The target is a polymerase nucleotidyl transferase domain-containing protein from candidate division MSBL1, and the sequence shown may be one domain of it. The site spans parts of its helices, strands and loops, and the binder is a nanobody of 112 residues.

Target sequence: MGRIEEEHAENVEDIILYGSYARGEADAESDVDVLIVWNGNLSEGREQIAELATEALLEHDVIVSPKVVSPKNYEEMKKSGLPFMENVRQEGIKIG

Starting nanobody: EVQLVESGGGLVQAGGSLRLSCVASGITSRLLLMAWYRQPPGNERDWVATILITLPLYADSVKGRFTVSRDNAKNTLYLQMNSLEPEDTATYYCWDAINGIWGQGTLVTVSS

In silico complex, binder last:
Amino acid sequence: MGRIEEEHAENVEDIILYGSYARGEADAESDVDVLIVWNGNLSEGREQIAELATEALLEHDVIVSPKVVSPKNYEEMKKSGLPFMENVRQEGIKIG
Amino acid sequence: EVQLVESGGGLVQAGGSLRLSCVASGITSRLLLMAWYRQPPGNERDWVATILITLPLYADSVKGRFTVSRDNAKNTLYLQMNSLEPEDTATYYCWDAINGIWGQGTLVTVSS
């Protein structure tokens, strides 16, 4: 399996760290929670990001828990008032 | 304790290149979610590039000119900067999002 690097970069609009790492409360066993806004075929995006998460686990012993959403879904989620999105708004750290 | 130390800054003429290094020290640095930011004189800190595991992202202003990379054996994050412009003049900082730690910065000055 070849690396999936530069084509993926063009589809990623945002990376948002949330959860215990964003709050400064994580320990070595905590998952790294990231929200990824993917501008492209969403099924392919989820698969490609899952491959990156697998690499993090296998080669670096870090569990990355990604949530991959389209830009349209992300905008809808921001407007929704859902508790998850309130946490991302209040605690999330944009890395992009 | 985890520390990040940037180096490689300096004075360069427009059109030139520099390679910045960010060396991580500490018990648990894995450099999986790292970013470069820069602060131009008198301005706020701006995002430059991010690396998520092996996936790089770039600000529009640096795409095609800058490359972020990581060497885990050396615990080092790199920023290769080509085709430098005077507007790239800034103090460059690396940031480890997982550990919540900033480096102290390295100054890049691009003269016309």
């Amino acid at each position: 399996m070849g690396r999936i690097e530069e084509e993926h970069a063009e589809n990623v609009e945002d990376i948002i760290l949330y959860g215990s790492y964003a709050r400064g409360e994580a320990d070595a066993e905590s998952d790294v929670d990231v929200l990824i806004v993917w501008n492209g075929n969403l099924s392919e995006g989820r698969e490609q990001i899952a491959e990156l998460a697998t690499e993090a686990l296998l080669e670096h012993d870090v569990i990355v828990s990604p949530k991959v959403v389209s830009p349209k879904n992300y905008e809808e989620m921001k407007k929704s008032g859902l508790p998850f999105m309130e946490n991302v708004r209040q605690e999330g750290i944009k890395i992009g | 304790e985890v520390q990040l130390v940037e180096s490689g800054g300096g004075l360069v003429q427009a059109g030139g290149s520099l390679r910045l290094s960010c060396v991580a020290s500490g018990i648990t640095s894995r450099l999986l979610l790292m970013a470069w930011y820069r602060q131009p004189p008198g301005n706020e800190r701006d995002w430059v590039a991010t690396i998520l595991i092996t996936l790089p992202l770039y600000a529009d202003s640096v795409k095609g000119r800058f490359t972020v990379s990581r060497d885990n054996a050396k615990n080092t994050l790199y920023l290769q900067m080509n085709s430098l412009e005077p507007e790239d003049t800034a103090t460059y900082y690396c940031w480890d999002a997982i550990n919540g730690i900033w480096g102290q910065g390295t100054l890049v000055t691009v003269s016309s």

All structures and binding outcomes here come from computation, and none is measured. Numbering runs sequentially along each chain, with no antibody scheme. Each candidate makes one substitution in the template, the best design so far, and is compared with it. The starting nanobody is the first template.

Q: Binder Leu32, in CDR1, rests against target His60 and Val62. What does L32K do?

A: Predicted binding is much weaker, and the template stays. The candidate has no reliable modelled pose, so its contacts cannot be read. Lysine probably puts a charge where leucine offered a nonpolar surface, and a charge is costly to shield from water without an opposite one nearby.

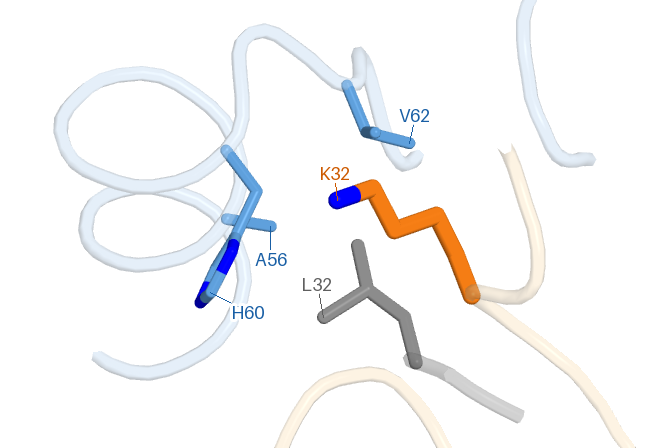
L32K near target Ala56, His60 and Val62, with the old side chain gray, the new one orange and target residues blue. Each close-up shows one of several predicted models, with close polar atoms joined by dashes; the text goes by what most predictions agree on, which may be fewer bonds.

Q: How does L32T fare, with threonine replacing the leucine that meets target His60 and Val62?

A: It is predicted to be damaging and is dropped. Thr32 keeps target Val62 but loses His60, and binder Arg30 loses its contact with Val62. Hydrogen bonds appear from binder Tyr37 to the target's Lys94 backbone and from binder Arg70 to target His60, but apparently do not make up for the lost packing.

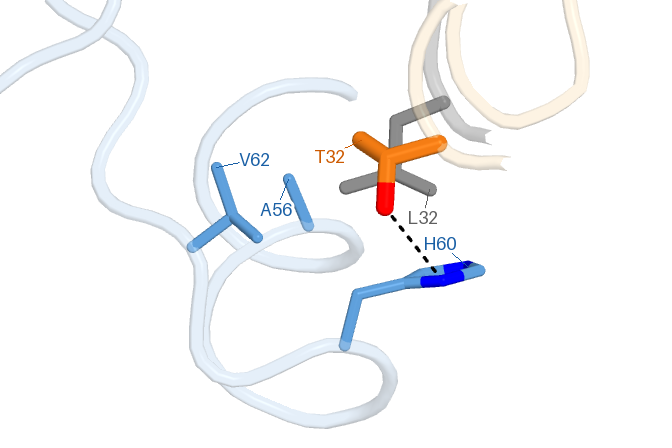
L32T beside target Ala56, His60 and Val62.

Q: Binder Thr54, in CDR2, only grazes target Arg3, Glu5, Leu52 and Glu55. What follows from T54R?

A: Predicted binding is about the same, so the template keeps threonine. Arg54 lies against target Glu5, Leu52 and Glu55, forming salt bridges with both glutamates, while binder Asn72 gains packing against target His60. The bridges may only repay the cost of ordering a flexible side chain and stripping water from the charges.

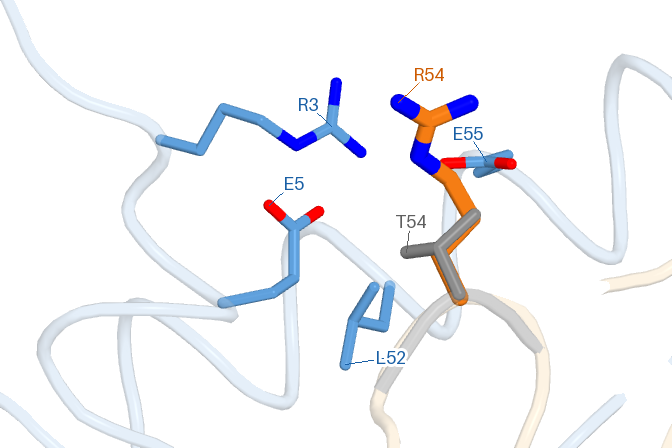
T54R with target Arg3, Glu5, Leu52 and Glu55.

Q: Binder Leu33, in CDR1, contacts target Ile95. What happens with L33F?

A: Predicted binding is stronger, and this candidate becomes the template. Phe33 keeps target Ile95 and also reaches the strand residues Val32 and Val64, so the broad ring probably fills a nonpolar space more completely. Elsewhere, binder Leu52 now meets target Leu52, binder Ile98 meets target Leu17, and binder Thr54 hydrogen-bonds to target Glu55. Binder Thr50 leaves target Ile95, and binder Asn72 loses its hydrogen bond to target His60.

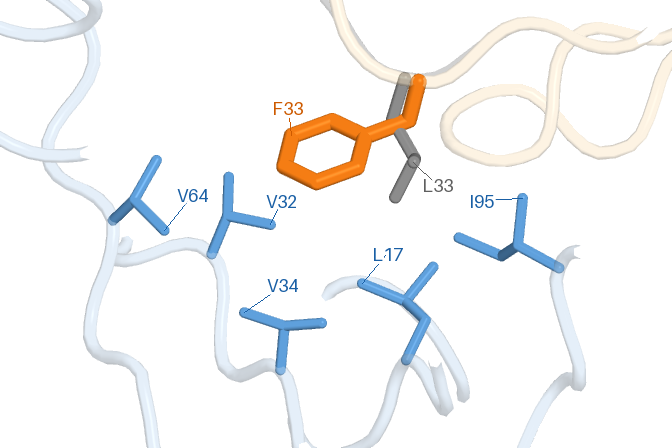
L33F among target Leu17, Val32, Val34, Val64 and Ile95.

Q: With binder Phe33 against target Val32, Val64 and Ile95, what is the effect of F33I?

A: The substitution is predicted to be damaging, and phenylalanine stays. Ile33 merely brushes target Val32, Val34 and Ile95. The contacts from binder Leu52 to target Leu52 and from binder Ile98 to target Leu17 also disappear. Being nonpolar seems insufficient here without the reach of the ring.

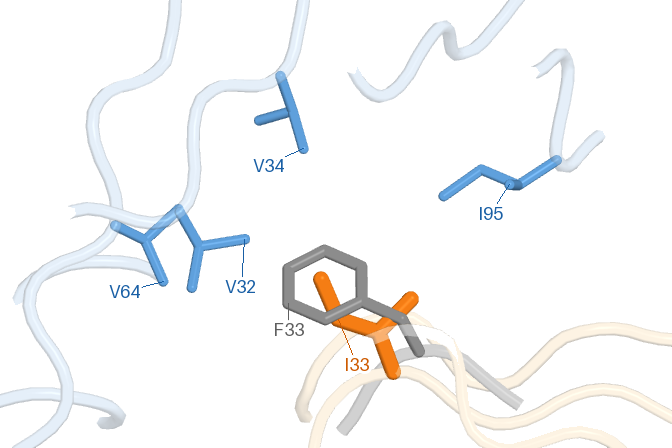
F33I with target Val32, Val34, Val64 and Ile95.

Q: L32G removes the binder side chain that touches target His60 and Val62. How does the design respond?

A: Predicted binding is far weaker, so leucine remains. No dependable pose emerges. Glycine offers no side chain for packing and makes a loop more flexible, and either effect could contribute.

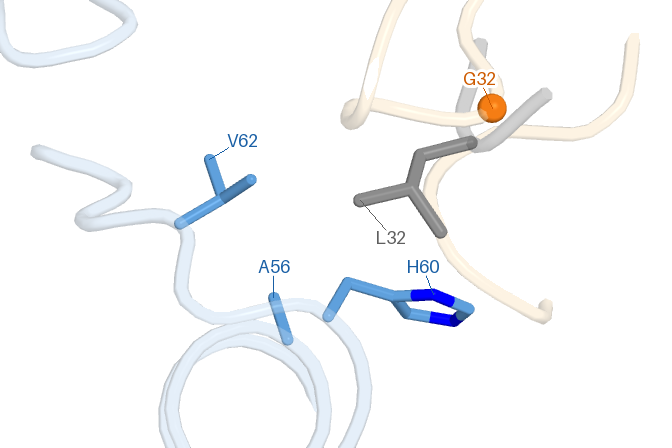
L32G near target Ala56, His60 and Val62.

Q: Binder Thr54 now sits against target Glu55 and hydrogen-bonds to it. What does T54W bring?

A: It is predicted to be severely damaging and is discarded. The nanobody cannot be placed with confidence. Tryptophan removes the hydroxyl and adds a rigid double ring, which may not fit where a flexible arginine could bend toward the target's glutamates.

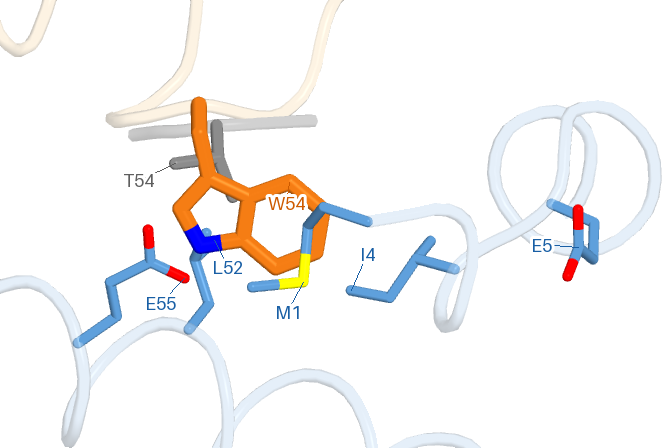
T54W with target Met1, Ile4, Glu5, Leu52 and Glu55.

Q: Binder Ile53, in CDR2, lies on the target's helical residues Leu52 and Ala56. How does I53W compare?

A: Predicted binding is much weaker, and the template keeps isoleucine. Without a trustworthy pose the cause is uncertain, but the helix surface may leave too little room for tryptophan.

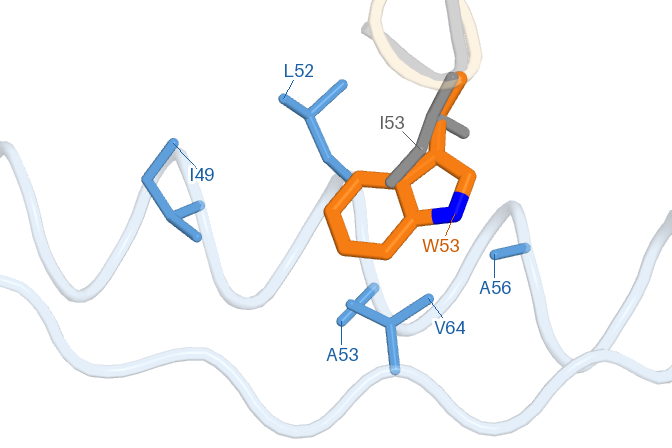
I53W laid onto the template's pose, with target Ile49, Leu52, Ala53, Ala56 and Val64.

Q: T54S takes a methyl group from the binder threonine that touches and hydrogen-bonds to target Glu55. What is the result?

A: The substitution is predicted to be advantageous and joins L33F in the template. Ser54 keeps the hydrogen bond but no longer packs against target Glu55, which binder Ile53 now contacts. Losing the methyl may let the loop settle more comfortably while the hydroxyl keeps its partner.

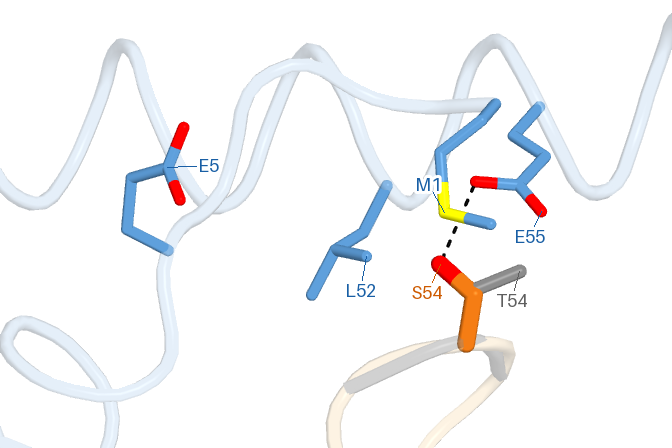
T54S beside target Met1, Glu5, Leu52 and Glu55.

Q: Binder Leu52, in CDR2, touches both target Ile15 on a strand and target Leu52 on a helix. What comes of L52G?

A: Predicted binding becomes far weaker, and the candidate is set aside. Its placement on the target is uncertain. Glycine probably leaves a gap between those nonpolar target residues and may also loosen CDR2.

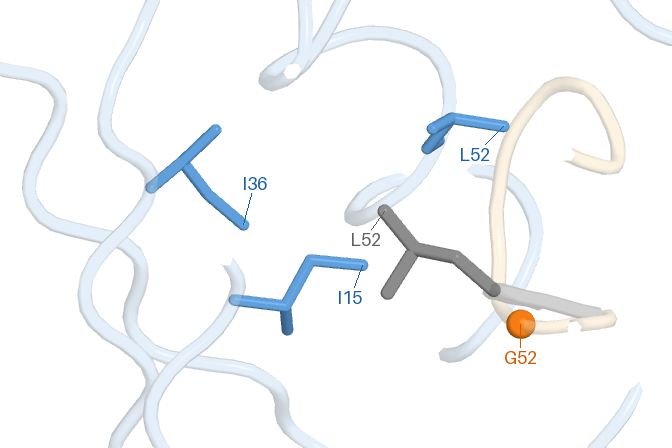
L52G laid onto the template's pose, with target Ile15, Ile36 and Leu52.

Q: What if L32R puts arginine in place of the binder leucine next to target His60 and Val62?

A: This is predicted to be highly damaging, leaving the template as it is. No convincing pose is found. Taken with lysine, threonine and glycine, the result suggests that this position needs an uncharged side chain with enough nonpolar surface to cover both target residues.

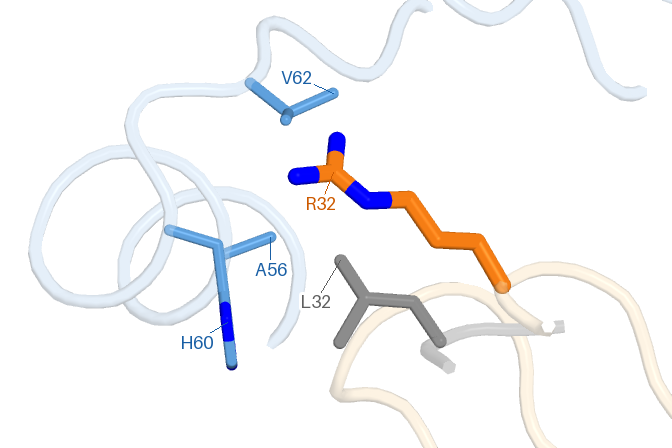
L32R with target Ala56, His60 and Val62.

Q: Binder Arg30, in CDR1, leans on target His60. How does R30S turn out?

A: It is predicted to be tolerated, with no clear gain, and is not carried forward. Ser30 still touches target His60, which suggests that neither the length nor the charge of arginine is essential.

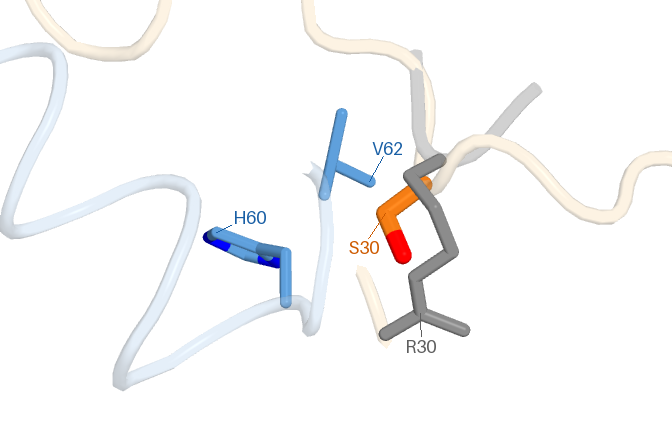
R30S near target His60 and Val62.

Q: Binder Ala97, in CDR3, contacts target Ile95. What does A97P change?

A: Predicted binding is essentially unchanged, and alanine stays. Pro97 holds the same contact, while binder Leu32 gains one with target Ala56. The loop seems to accept proline's backbone restriction without profiting from it.

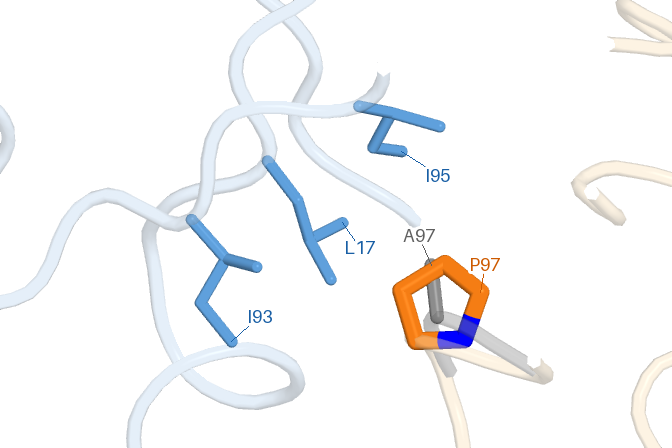
A97P with target Leu17, Ile93 and Ile95.

Q: R30K keeps the positive charge where binder Arg30 meets target His60. Does it matter?

A: Predicted binding stays about level, so the template retains arginine. Lys30 makes only glancing contact with target His60 and Val62. As with serine, the likely lesson is that this side chain contributes little.

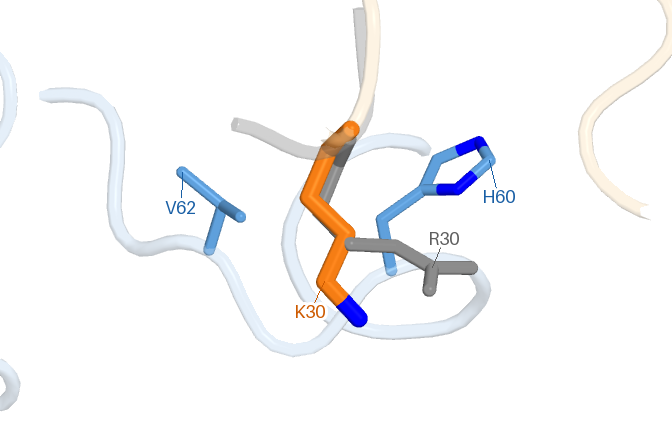
R30K beside target His60 and Val62.

Q: Binder Ile53 now contacts target Leu52, Glu55 and Ala56. What happens with I53E?

A: The substitution is predicted to be very damaging and is not kept. There is no reliable pose to inspect. Glutamate would bring a negative charge onto a nonpolar patch and close to target Glu55, and both are probably unfavorable.

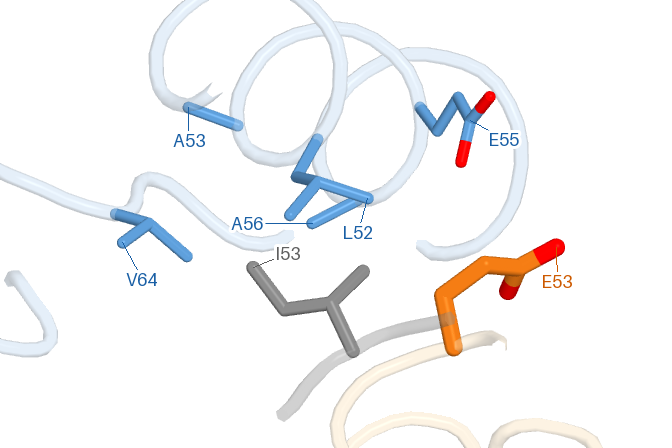
I53E among target Leu52, Ala53, Glu55, Ala56 and Val64.

Q: Binder Ile98, in CDR3, nestles against target Leu17, Tyr21 and Val32. What does I98L, an exchange of isomers, do?

A: Predicted binding is stronger, and the substitution enters the template. Leu98 touches the same target residues, and binder Tyr37, in the framework, gains a hydrogen bond to the backbone of target Gly96. The local contacts do not explain the gain, though moving the side chain's branch point may improve the fit and allow that bond.

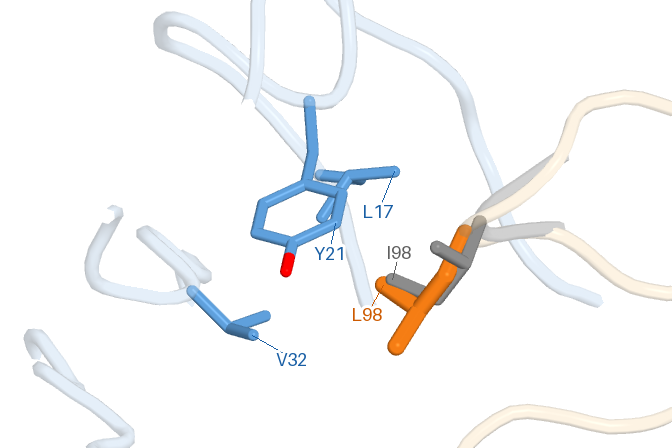
I98L with target Leu17, Tyr21 and Val32.

Q: Binder Leu55, in CDR2, covers target Glu5, Ala9 and Leu52. How does L55T fare?

A: Predicted binding is weaker, so leucine is retained. Thr55 scarcely reaches target Ala9 and Leu52, and the hydrogen bond from binder Tyr37 to target Gly96 is lost. Threonine is probably too short and too polar for this helical surface.

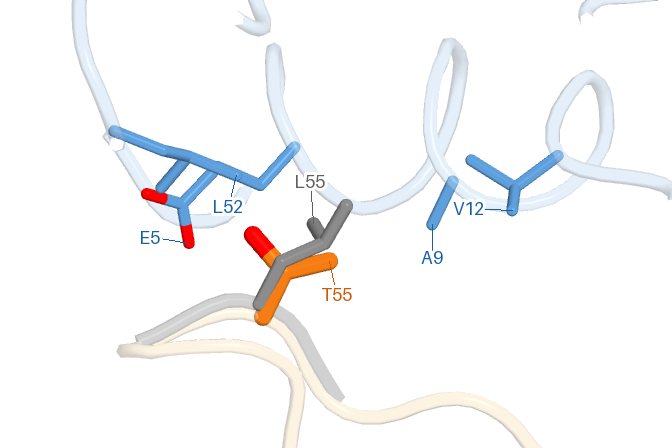
L55T near target Glu5, Ala9, Val12 and Leu52.

The best design overall is L33F/T54S/I98L. Its predicted binding is much stronger than that of the starting nanobody, and its interface is modelled with confidence.

Final nanobody: EVQLVESGGGLVQAGGSLRLSCVASGITSRLLFMAWYRQPPGNERDWVATILISLPLYADSVKGRFTVSRDNAKNTLYLQMNSLEPEDTATYYCWDALNGIWGQGTLVTVSS

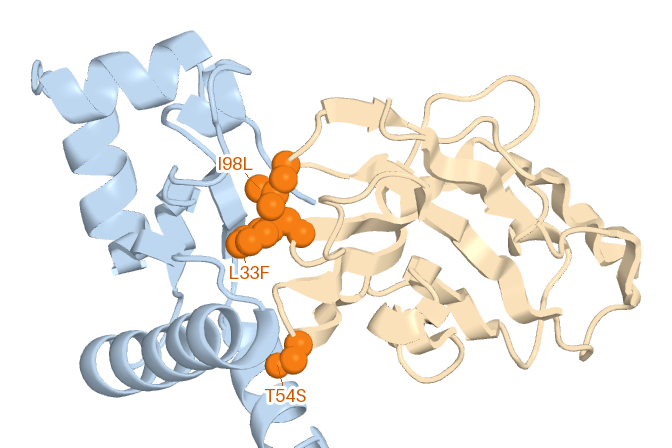
The whole final complex, with the target pale blue, the binder pale orange and the side chains that differ from the start as orange spheres.

For this target, the predictions favor a largely nonpolar interface with closely fitted side chains. In CDR1 they favor leucine at binder position 32, against target His60 and Val62, and phenylalanine at 33, reaching target Val32, Val64 and Ile95. In CDR2, binder Leu52, Ile53 and Leu55 supply aliphatic packing around target Leu52, while a small hydroxyl side chain at 54 suits target Glu55. In CDR3, leucine is preferred to isoleucine at 98, against target Leu17, Tyr21 and Val32.

Binder positions 30 and 97 accept the substitutions tried. Binder Trp47, Leu57 and Trp95 add packing in the final model, Tyr37 adds its hydrogen bond, and Lys63 forms a salt bridge with target Glu10, but their importance is untested. The predictions argue against positive charge at binder position 32, negative charge at 53, tryptophan at 53 or 54, and smaller side chains at 32, 33, 52 or 55.